The target is phosphoribosylglycinamide formyltransferase, an enzyme of purine biosynthesis. Its site combines an exposed strand, a neighboring hydrophobic patch and several polar loops, and the binder is a nanobody of 124 residues.

Target sequence: MPRPIKLAVLISGGGTTLKNLIDKIDAGQLNAQIVVVISNTPHAKGLRFAEEAGIEHHVLDWNRYESPEKFSQDVFALCRSKRAKLVVLAGFLKKLVIPNDFFGRVVNIHPALIPAFCGKGFYGRHVHEAVLKYGAKLSGCTVHFADNEYDHGPIILQKVVPVLDDDTPETLAARVFEAECEAYPEAIRLIAENRVEIRGRKVYIHPAESDEEEELP

Starting nanobody: EVQLVESGGGVVQPGRSLRLSCAASGFLIEDYAMHWVRQAPGKGLEWIGNINQLGITFYNPSLKSLVTISRDDSTNTLYLQMNSLRAEDTAIYYCAKENPEIQSKDPLERLDYWGKGTLVTVSS

This is the structural model for those sequences.
């Protein structure tokens, strides 16, 4: 097996996306190692998943920083010190100022089909409420690179789900989350396999290479 | 200490392919974004693209040349594959190392170490 990709995972809340990544790694479905979990608040319930899995975790309390720039400096310094290759936003709600050495190394998942139902204020349940109120017939999730304009970086992949006539925000959120649970590990795997090329705003996914150099499990 | 040595340049006919190499020493190329830049006769520097620590490649969207950047971490070598070469591809080609502490949006301003360059001439 190739060496696992080292991840830093950032959370703000319940941590269900973090839990999914832990579960996929434990099941052997994602060849990754979460080297650090970072929360912007001591109140993020998702920190328990890191503790229970024996994963190093830190609180960098947003409310104690004078600016997003100072907060981001500490976030990325910690990521560097842990040798994280990829920074994974997992329900992370604060604006990051991404330094150039992390350009193309920060990913996010959004529970809608960008460019629809995205941007400031669209997080969690609010996304699904807006989809239903508008009367959209399709929803889904989007995995994309984060840039300094959050939700606007190049799109890696999207997964579509139907919106059903009798959906509530809860039933739609559950269907979208099921798609997210497949999409995020898939995107991380594509990156780990060196299959991602960026030209301007467009992301190209190259086919898998044959495993001609390693034939053993 | 830090050194970058390009090779593989020369005179080639239009429509042919050429692979440039950049041997690095004094650092591991897998730890940095590594860049290719060219300068055509009488022109300024043109950024071609880079490959970052994750192996993700980025290309200048204005570049019309058919190029592919790759690296071999076991030999600490960066490559530029150029296909379907045209006279406009005649240039000195440089490899360069990114300085992670520089926060310019201009990729050329982020480069701290450069090779001496290798000349590619596309001519019949």
């Amino acid at each position: 097996m190739p060496r696992p990709i080292k991840l830093a995972v950032l959370i703000s809340g319940g941590g269900t996306t973090l839990k999914n990544l832990i579960d996929k790694i434990d099941a052997g479905q994602l060849n990754a190692q979460i080297v650090v979990v970072i929360s912007n608040t001591p109140h993020a319930k998702g920190l328990r998943f890191a503790e229970e899995a024996g994963i190093e975790h830190h609180v960098l309390d947003w409310n104690r920083y004078e600016s997003p720039e100072k907060f981001s400096q500490d976030v990325f310094a910690l990521c560097r010190s842990k040798r994280a290759k990829l920074v994974v936003l997992a329900g992370f709600l604060k604006k990051l100022v991404i330094p150039n050495d992390f350009f193309g190394r920060v990913v996010n998942i959004h529970p809608a089909l960008i460019p629809a139902f995205c941007g400031k204020g669209f997080y969690g349940r609010h996304v699904h409420e807006a989809v239903l109120k508008y009367g959209a017939k399709l929803s889904g999730c989007t995995v994309h690179f984060a840039d300094n304009e959050y939700d606007h970086g190049p799109i890696i992949l999207q997964k579509v789900v139907p919106v059903l006539d009798d959906d509530t925000p809860e039933t739609l959120a559950a269907r979208v989350f099921e798609a997210e649970c497949e999409a995020y590990p898939e995107a991380i795997r594509l990156i780990a396999e060196n299959r991602v090329e960026i030209r301007g705003r467009k992301v190209y996914i190259h086919p898998a290479e044959s495993d001609e150099e390693e034939e053993l499990p | 200490e830090v050194q970058l040595v390009e090779s593989g340049g020369g005179v080639v006919q239009p429509g042919r392919s050429l692979r440039l190499s950049c041997a690095a020493s004094g650092f591991l190329i897998e730890d940095y974004a590594m860049h290719w830049v060219r300068q055509a006769p009488g022109k300024g520097l043109e950024w071609i693209g880079n490959i970052n620590q994750l192996g993700i490649t980025f290309y200048n969207p204005s570049l019309k040349s058919l190029v592919t950047i790759s690296r071999d971490d076991s030999t600490n070598t960066l490559y530029l594959q150029m296909n379907s070469l045209r006279a406009e591809d005649t240039a000195i080609y440089y490899c360069a190392k990114e300085n992670p502490e520089i926060q310019s949006k201009d990729p050329l301003e982020r480069l701290d170490y450069w090779g001496k360059g290798t000349l590619v001439t596309v001519s019949s």

All structures here are predicted, and every verdict on binding is computed from them rather than measured. Numbering runs sequentially along each chain, without an antibody scheme.

At the start, the binder's CDR2 pairs its backbone with target Ile198, while CDR3 meets the loop around target Asn100. Each design is built on the best so far, the incumbent, and compared with it.

The first design is Q53K/L54Q, in CDR2. Binder Gln53 rests against target Arg105, and binder Leu54 against target Lys85, Arg105 and Ile191. The predicted effect on binding is strongly unfavorable. No reliable bound arrangement emerges, so contacts cannot explain the result, though a lysine may be unwelcome beside these basic residues.

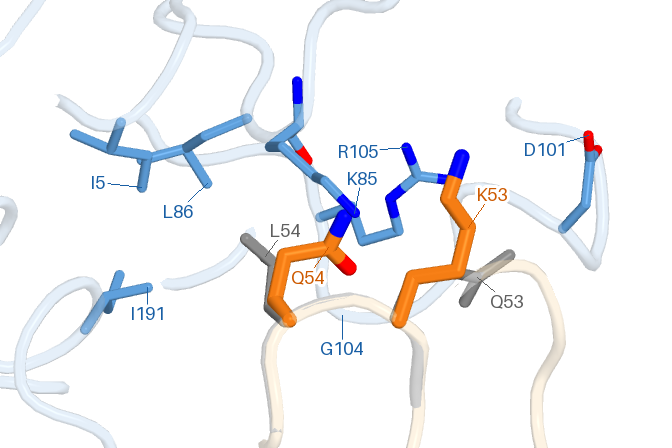
Q53K/L54Q is overlaid on the earlier pose, with old side chains gray, new ones orange and target residues, including Lys85, Arg105 and Ile191, blue. In every panel, a dashed line is a polar contact in that particular model; the discussion ignores those that don't recur across predictions.

Q53L/T57H/Y59K changes Gln53 along with binder Thr57 and Tyr59, which both make backbone hydrogen bonds to target Ile198. The tyrosine also lies against target Glu197 and Arg199. Were the binder to take on these mutations, the expected result would be weaker binding. Leu53 reaches target Lys85 and Arg105, but His57 only grazes the strand and Lys59 holds no lasting contact. Lost strand pairing is a likely cause.

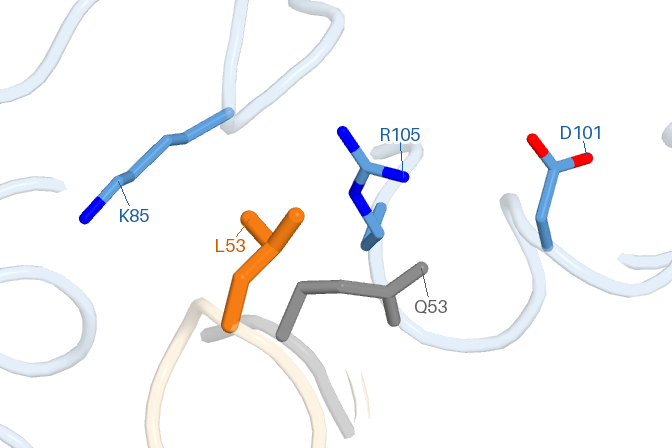
Q53L is shown with target Lys85, Asp101 and Arg105.

L54A/G55R shortens the leucine beside target Ile191 and replaces a glycine that skims target Asn194 and Val196. In predicted binding, the pair makes the binder superior to the incumbent, and it is carried forward. Ala54 still touches target Lys85 and Arg105, and Arg55 leans on target Asn194. Binder Glu30 and Asp31 gain salt bridges to target Arg83 and Lys85, and binder Asn52 bonds to the backbone of target Gly104. The smaller residue at 54 may let these neighbors settle closer.

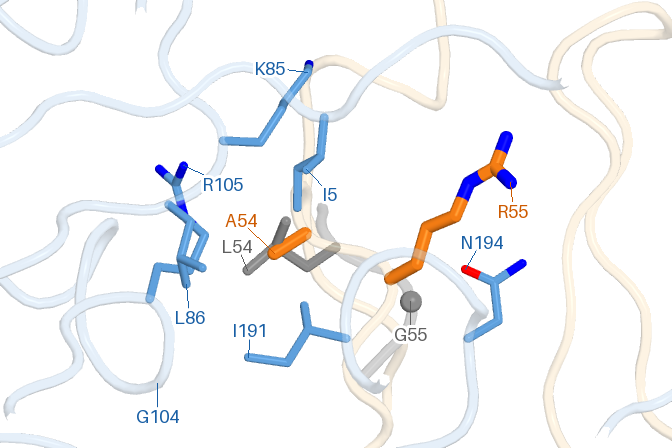
L54A/G55R is shown with target Lys85, Arg105, Ile191 and Asn194.

D31E/A54E lengthens the CDR1 aspartate that pairs with target Arg83 and Lys85, and puts a charge where alanine meets target Lys85 and Arg105. The computed call on binding is strongly unfavorable. The nanobody cannot be placed with confidence. Glutamate complements this patch in charge, so the difficulty may be its length or the cost of burying it.

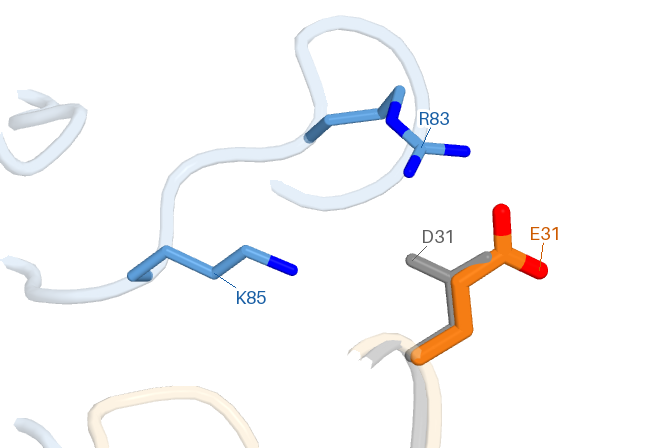
D31E is overlaid on the earlier pose beside target Arg83 and Lys85.

In CDR3, E98Q/S104A neutralizes a glutamate with no stable target contact and replaces a serine whose backbone bonds to target Asn100. With these mutations, predicted binding improves, and both are kept. Gln98 lies against target Asn100 and hydrogen bonds to its side chain and backbone, while Ala104 merely brushes target Phe103. Binder Asn99 also gains a backbone bond to that asparagine. An amide plausibly suits this loop better than an acid, given target Asp101 nearby.

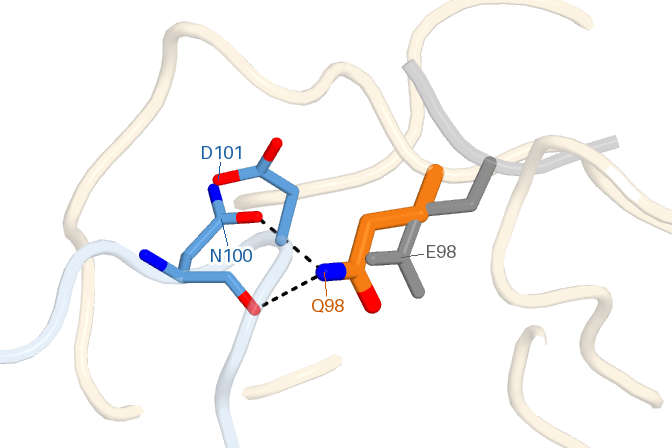
E98Q is shown with target Asn100 and Asp101.

A54L/R55E restores leucine where alanine touches target Lys85 and Arg105, and reverses the charge resting on target Asn194. The modelled binder is inferior to the incumbent. Leu54 adds target Ile5, Leu86 and Ile191 to its neighbors, and Glu55 stays on Asn194. However, the salt bridges to target Arg83 and the bond to target Gly104 disappear. The extra hydrophobic contact apparently does not repay these losses.

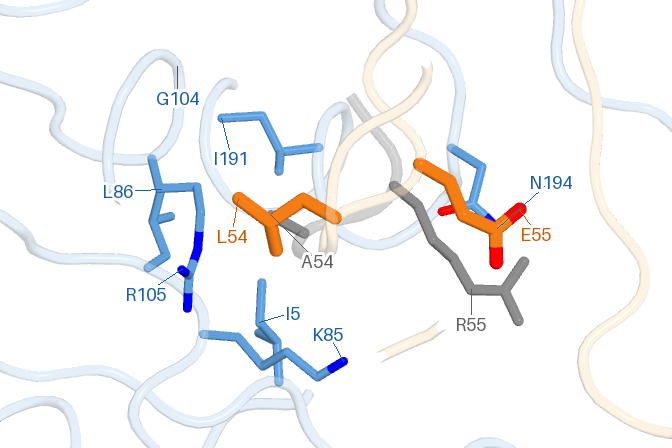
A54L/R55E is shown with target Ile5, Leu86, Ile191 and Asn194.

A54L/Q103T pairs the same alanine replacement with a change to binder Gln103, which covers target Pro99 and Asn100 and bonds to the latter's backbone. The predicted effect is unfavorable. Thr103 hardly reaches Asn100, and the binder again loses the Glu30 salt bridge and the Asn52 hydrogen bond. This recurrence suggests that leucine displaces its neighbors, although neither design tests it alone.

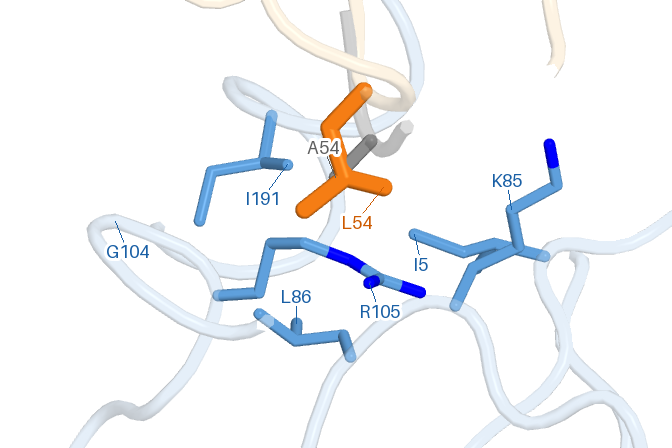
A54L is shown with target Lys85, Gly104, Arg105 and Ile191.

Q53Y/A54Q/Q103Y enlarges binder Ala54 and Gln103 at those same contacts, together with Gln53, which now hydrogen bonds to target Arg105 and the backbone of target Asp101. Were the binder to adopt all three, a large loss of binding would be expected. No dependable complex is found. Crowding is possible, but there are no contacts to confirm it.

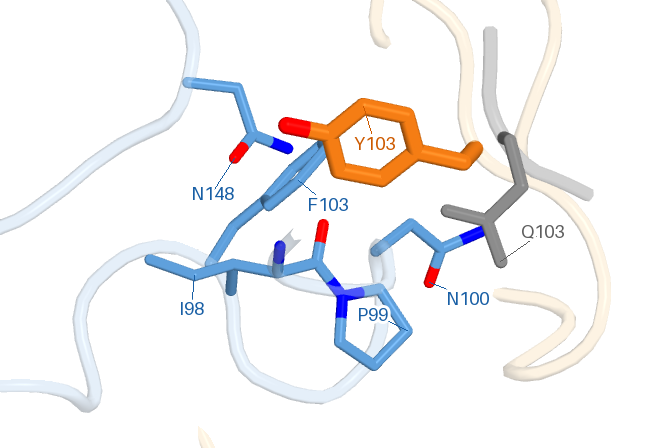
Q103Y is overlaid on the earlier pose near target Pro99, Asn100 and Phe103.

Q53W/K105D replaces the glutamine on target Arg105 and the CDR3 lysine lying against target Glu149. In predicted binding, this leaves the binder far inferior to the incumbent. Its placement is uncertain, so the cause stays open: the indole may be too bulky, or the aspartate may repel Glu149.

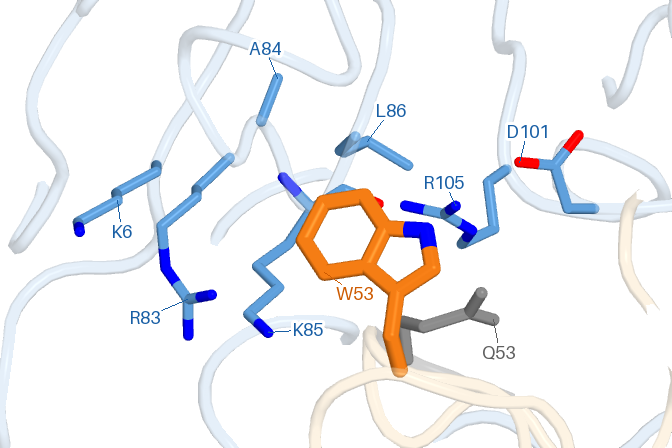
Q53W is overlaid on the earlier pose near target Lys85, Asp101 and Arg105.

R55V/T57Y/F58I runs along CDR2. Binder Arg55 touches target Asn194, Thr57 pairs with the backbone of target Val196 and Ile198, and Phe58 contacts target Gly104 and Ile198. The computed call is favorable, and this design becomes the incumbent. Tyr57 preserves the pairing and lays its ring against target Glu197 and His206. Val55 and Ile58 retain target Asn194 and Ile198 respectively, and binder Ile56 regains contact with Ile198. Fuller coverage of the strand probably outweighs the loss of the binder's Glu30 salt bridge.

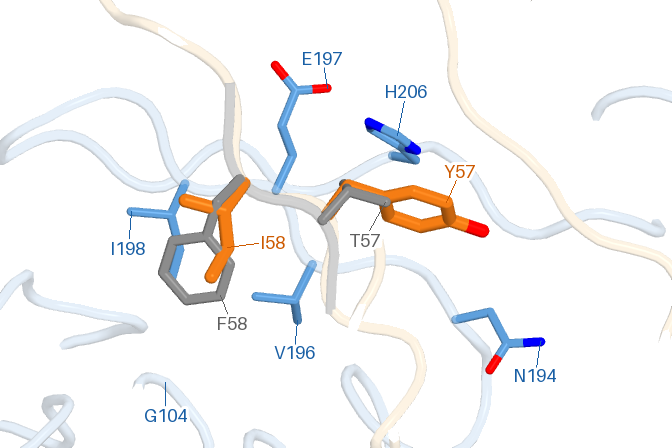
T57Y/F58I is shown with target Val196, Glu197, Ile198 and His206.

Y57T/Q98E reverts the tyrosine on target Glu197 and His206 and the glutamine bonded to target Asn100. The expected result is weaker binding. Thr57 keeps only the backbone pairing, and Glu98 makes just glancing contact with target Asn100 and Asp101. Either loss could account for the decline.

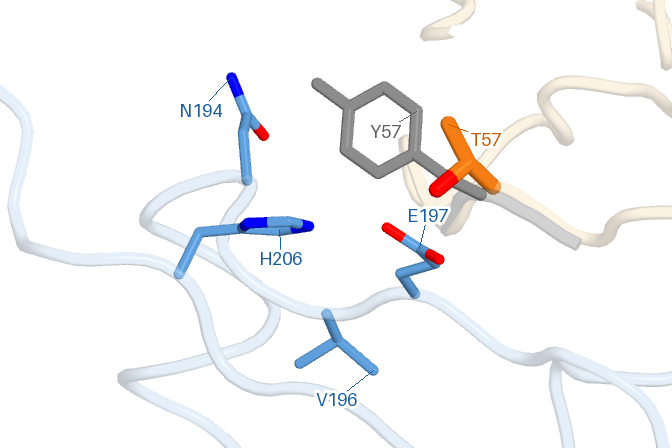
Y57T is shown with target Val196, Glu197 and His206.

A54G/I56V/Y59L trims three binder side chains: Ala54 on target Lys85 and Arg105, Ile56 on target Phe145, Ile191 and Ile198, and Tyr59 on target Glu197 and Arg199. The binder is predicted to be far inferior to the incumbent. Val56 and Leu59 keep their predecessors' partners, but Gly54 scarcely meets the target, and binder Gln98 lets go of target Asn100. Glycine may loosen the loop, though the contacts do not fully explain so large a drop.

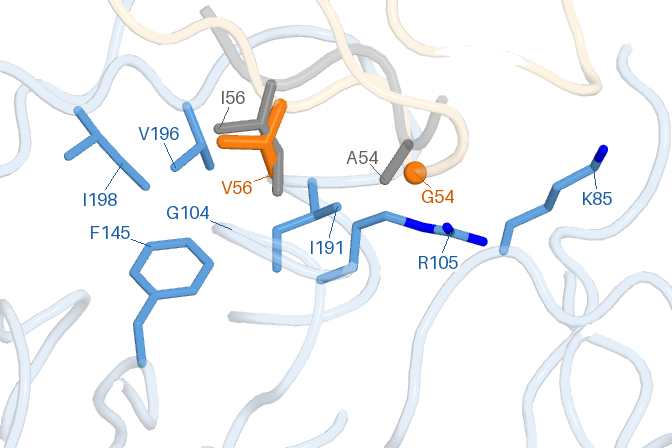
A54G/I56V is shown with target Lys85, Arg105, Phe145 and Ile191.

E30T/D31P removes two CDR1 acids: Glu30, now only brushing target Lys85, and Asp31, which forms a salt bridge with target Arg83. The predicted effect is unfavorable. Neither replacement stays in contact, and binder Ala54 leaves target Arg105. New hydrogen bonds elsewhere seemingly fail to make up for the lost charge pairing.

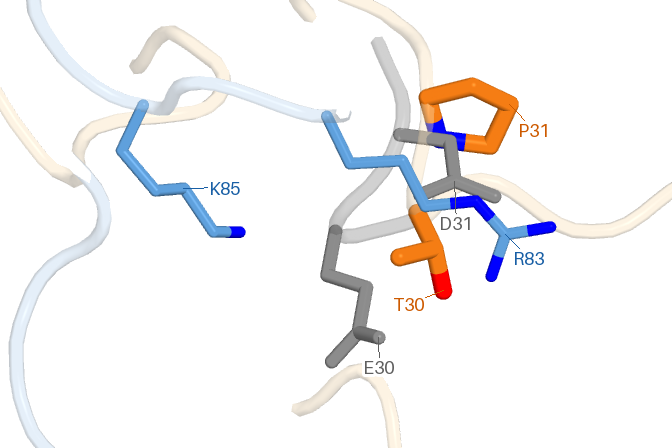
E30T/D31P is shown with target Arg83 and Lys85.

I56L/Q98N/R110K alters binder Ile56 in the hydrophobic patch, Gln98 on target Asn100, and Arg110 on target Asn100 and Phe103. Were the binder to take these on, modelled binding would weaken. Leu56 and Lys110 retain the old partners, while Asn98 keeps a hydrogen bond but no longer nestles against Asn100. Binder Tyr57 also loses target His206. Exact reach and shape may matter even among similar residues.

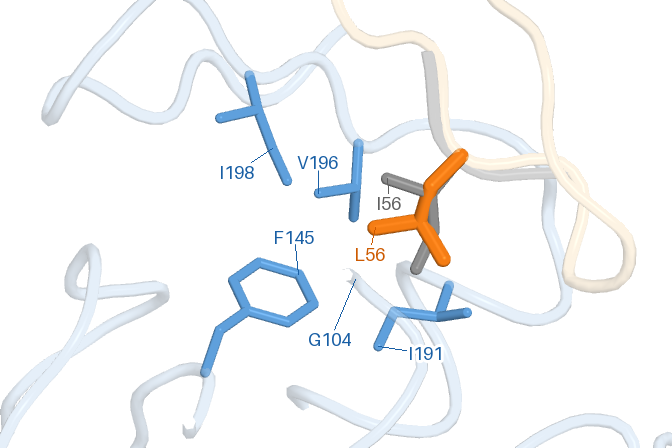
I56L is shown with target Phe145, Ile191, Val196 and Ile198.

Y57T/I58F reverts the tyrosine on target Glu197 and His206 and the isoleucine on target Ile198. In predicted binding, the design falls below the incumbent. Backbone pairing survives and Phe58 adds target Gly104, but the tyrosine's ring contacts vanish and binder Ile56 loses Ile198. This suggests that Tyr57 and Ile58 help as a pair, without separating their contributions.

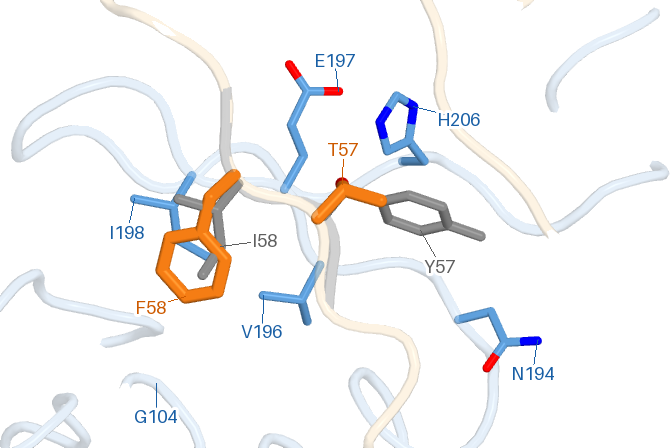
Y57T/I58F is shown with target Gly104, Glu197, Ile198 and His206.

The best design overall carries L54A/G55V/T57Y/F58I/E98Q/S104A. It is predicted to bind far better than the start, and its interface is modelled with confidence.

Final nanobody: EVQLVESGGGVVQPGRSLRLSCAASGFLIEDYAMHWVRQAPGKGLEWIGNINQAVIYIYNPSLKSLVTISRDDSTNTLYLQMNSLRAEDTAIYYCAKQNPEIQAKDPLERLDYWGKGTLVTVSS

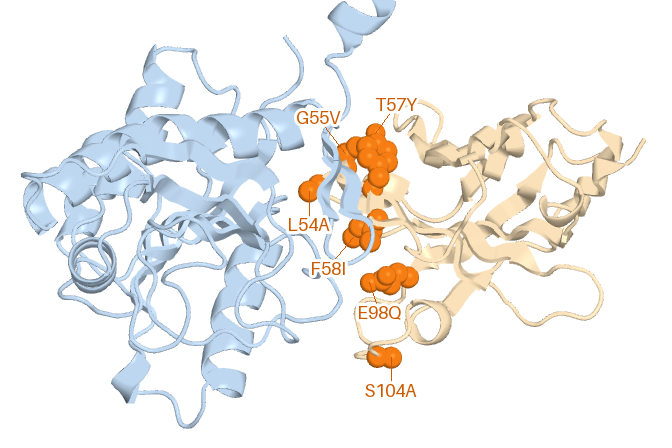
The final complex shows the target in pale blue and the binder in pale orange, with side chains that differ from the start as orange spheres.

The predictions favor a binder whose CDR2 pairs with the target strand at Val196 and Ile198 and covers it with side chains. That means tyrosines at binder positions 57 and 59, isoleucine at 58, and Ile56 in the hydrophobic patch, with valine sufficient at 55. Beside target Lys85 and Arg105, they favor glutamine at binder position 53 and a small alanine at 54. Polar contacts complete the interface: binder Asp31 pairs with target Arg83, binder Gln98 and Gln103 offer neutral amides to target Asn100, and binder Lys105 and Arg110 lie against target Glu149 and Phe103 respectively.

The predictions disfavor designs with bulky residues or glycine at binder position 54, aromatics or lysine at 53, an acid at 98, shorter side chains at 98 or 103, or a CDR1 stripped of its acids. Because every design changes several residues at once, these preferences are firmer for the combinations than for any single position.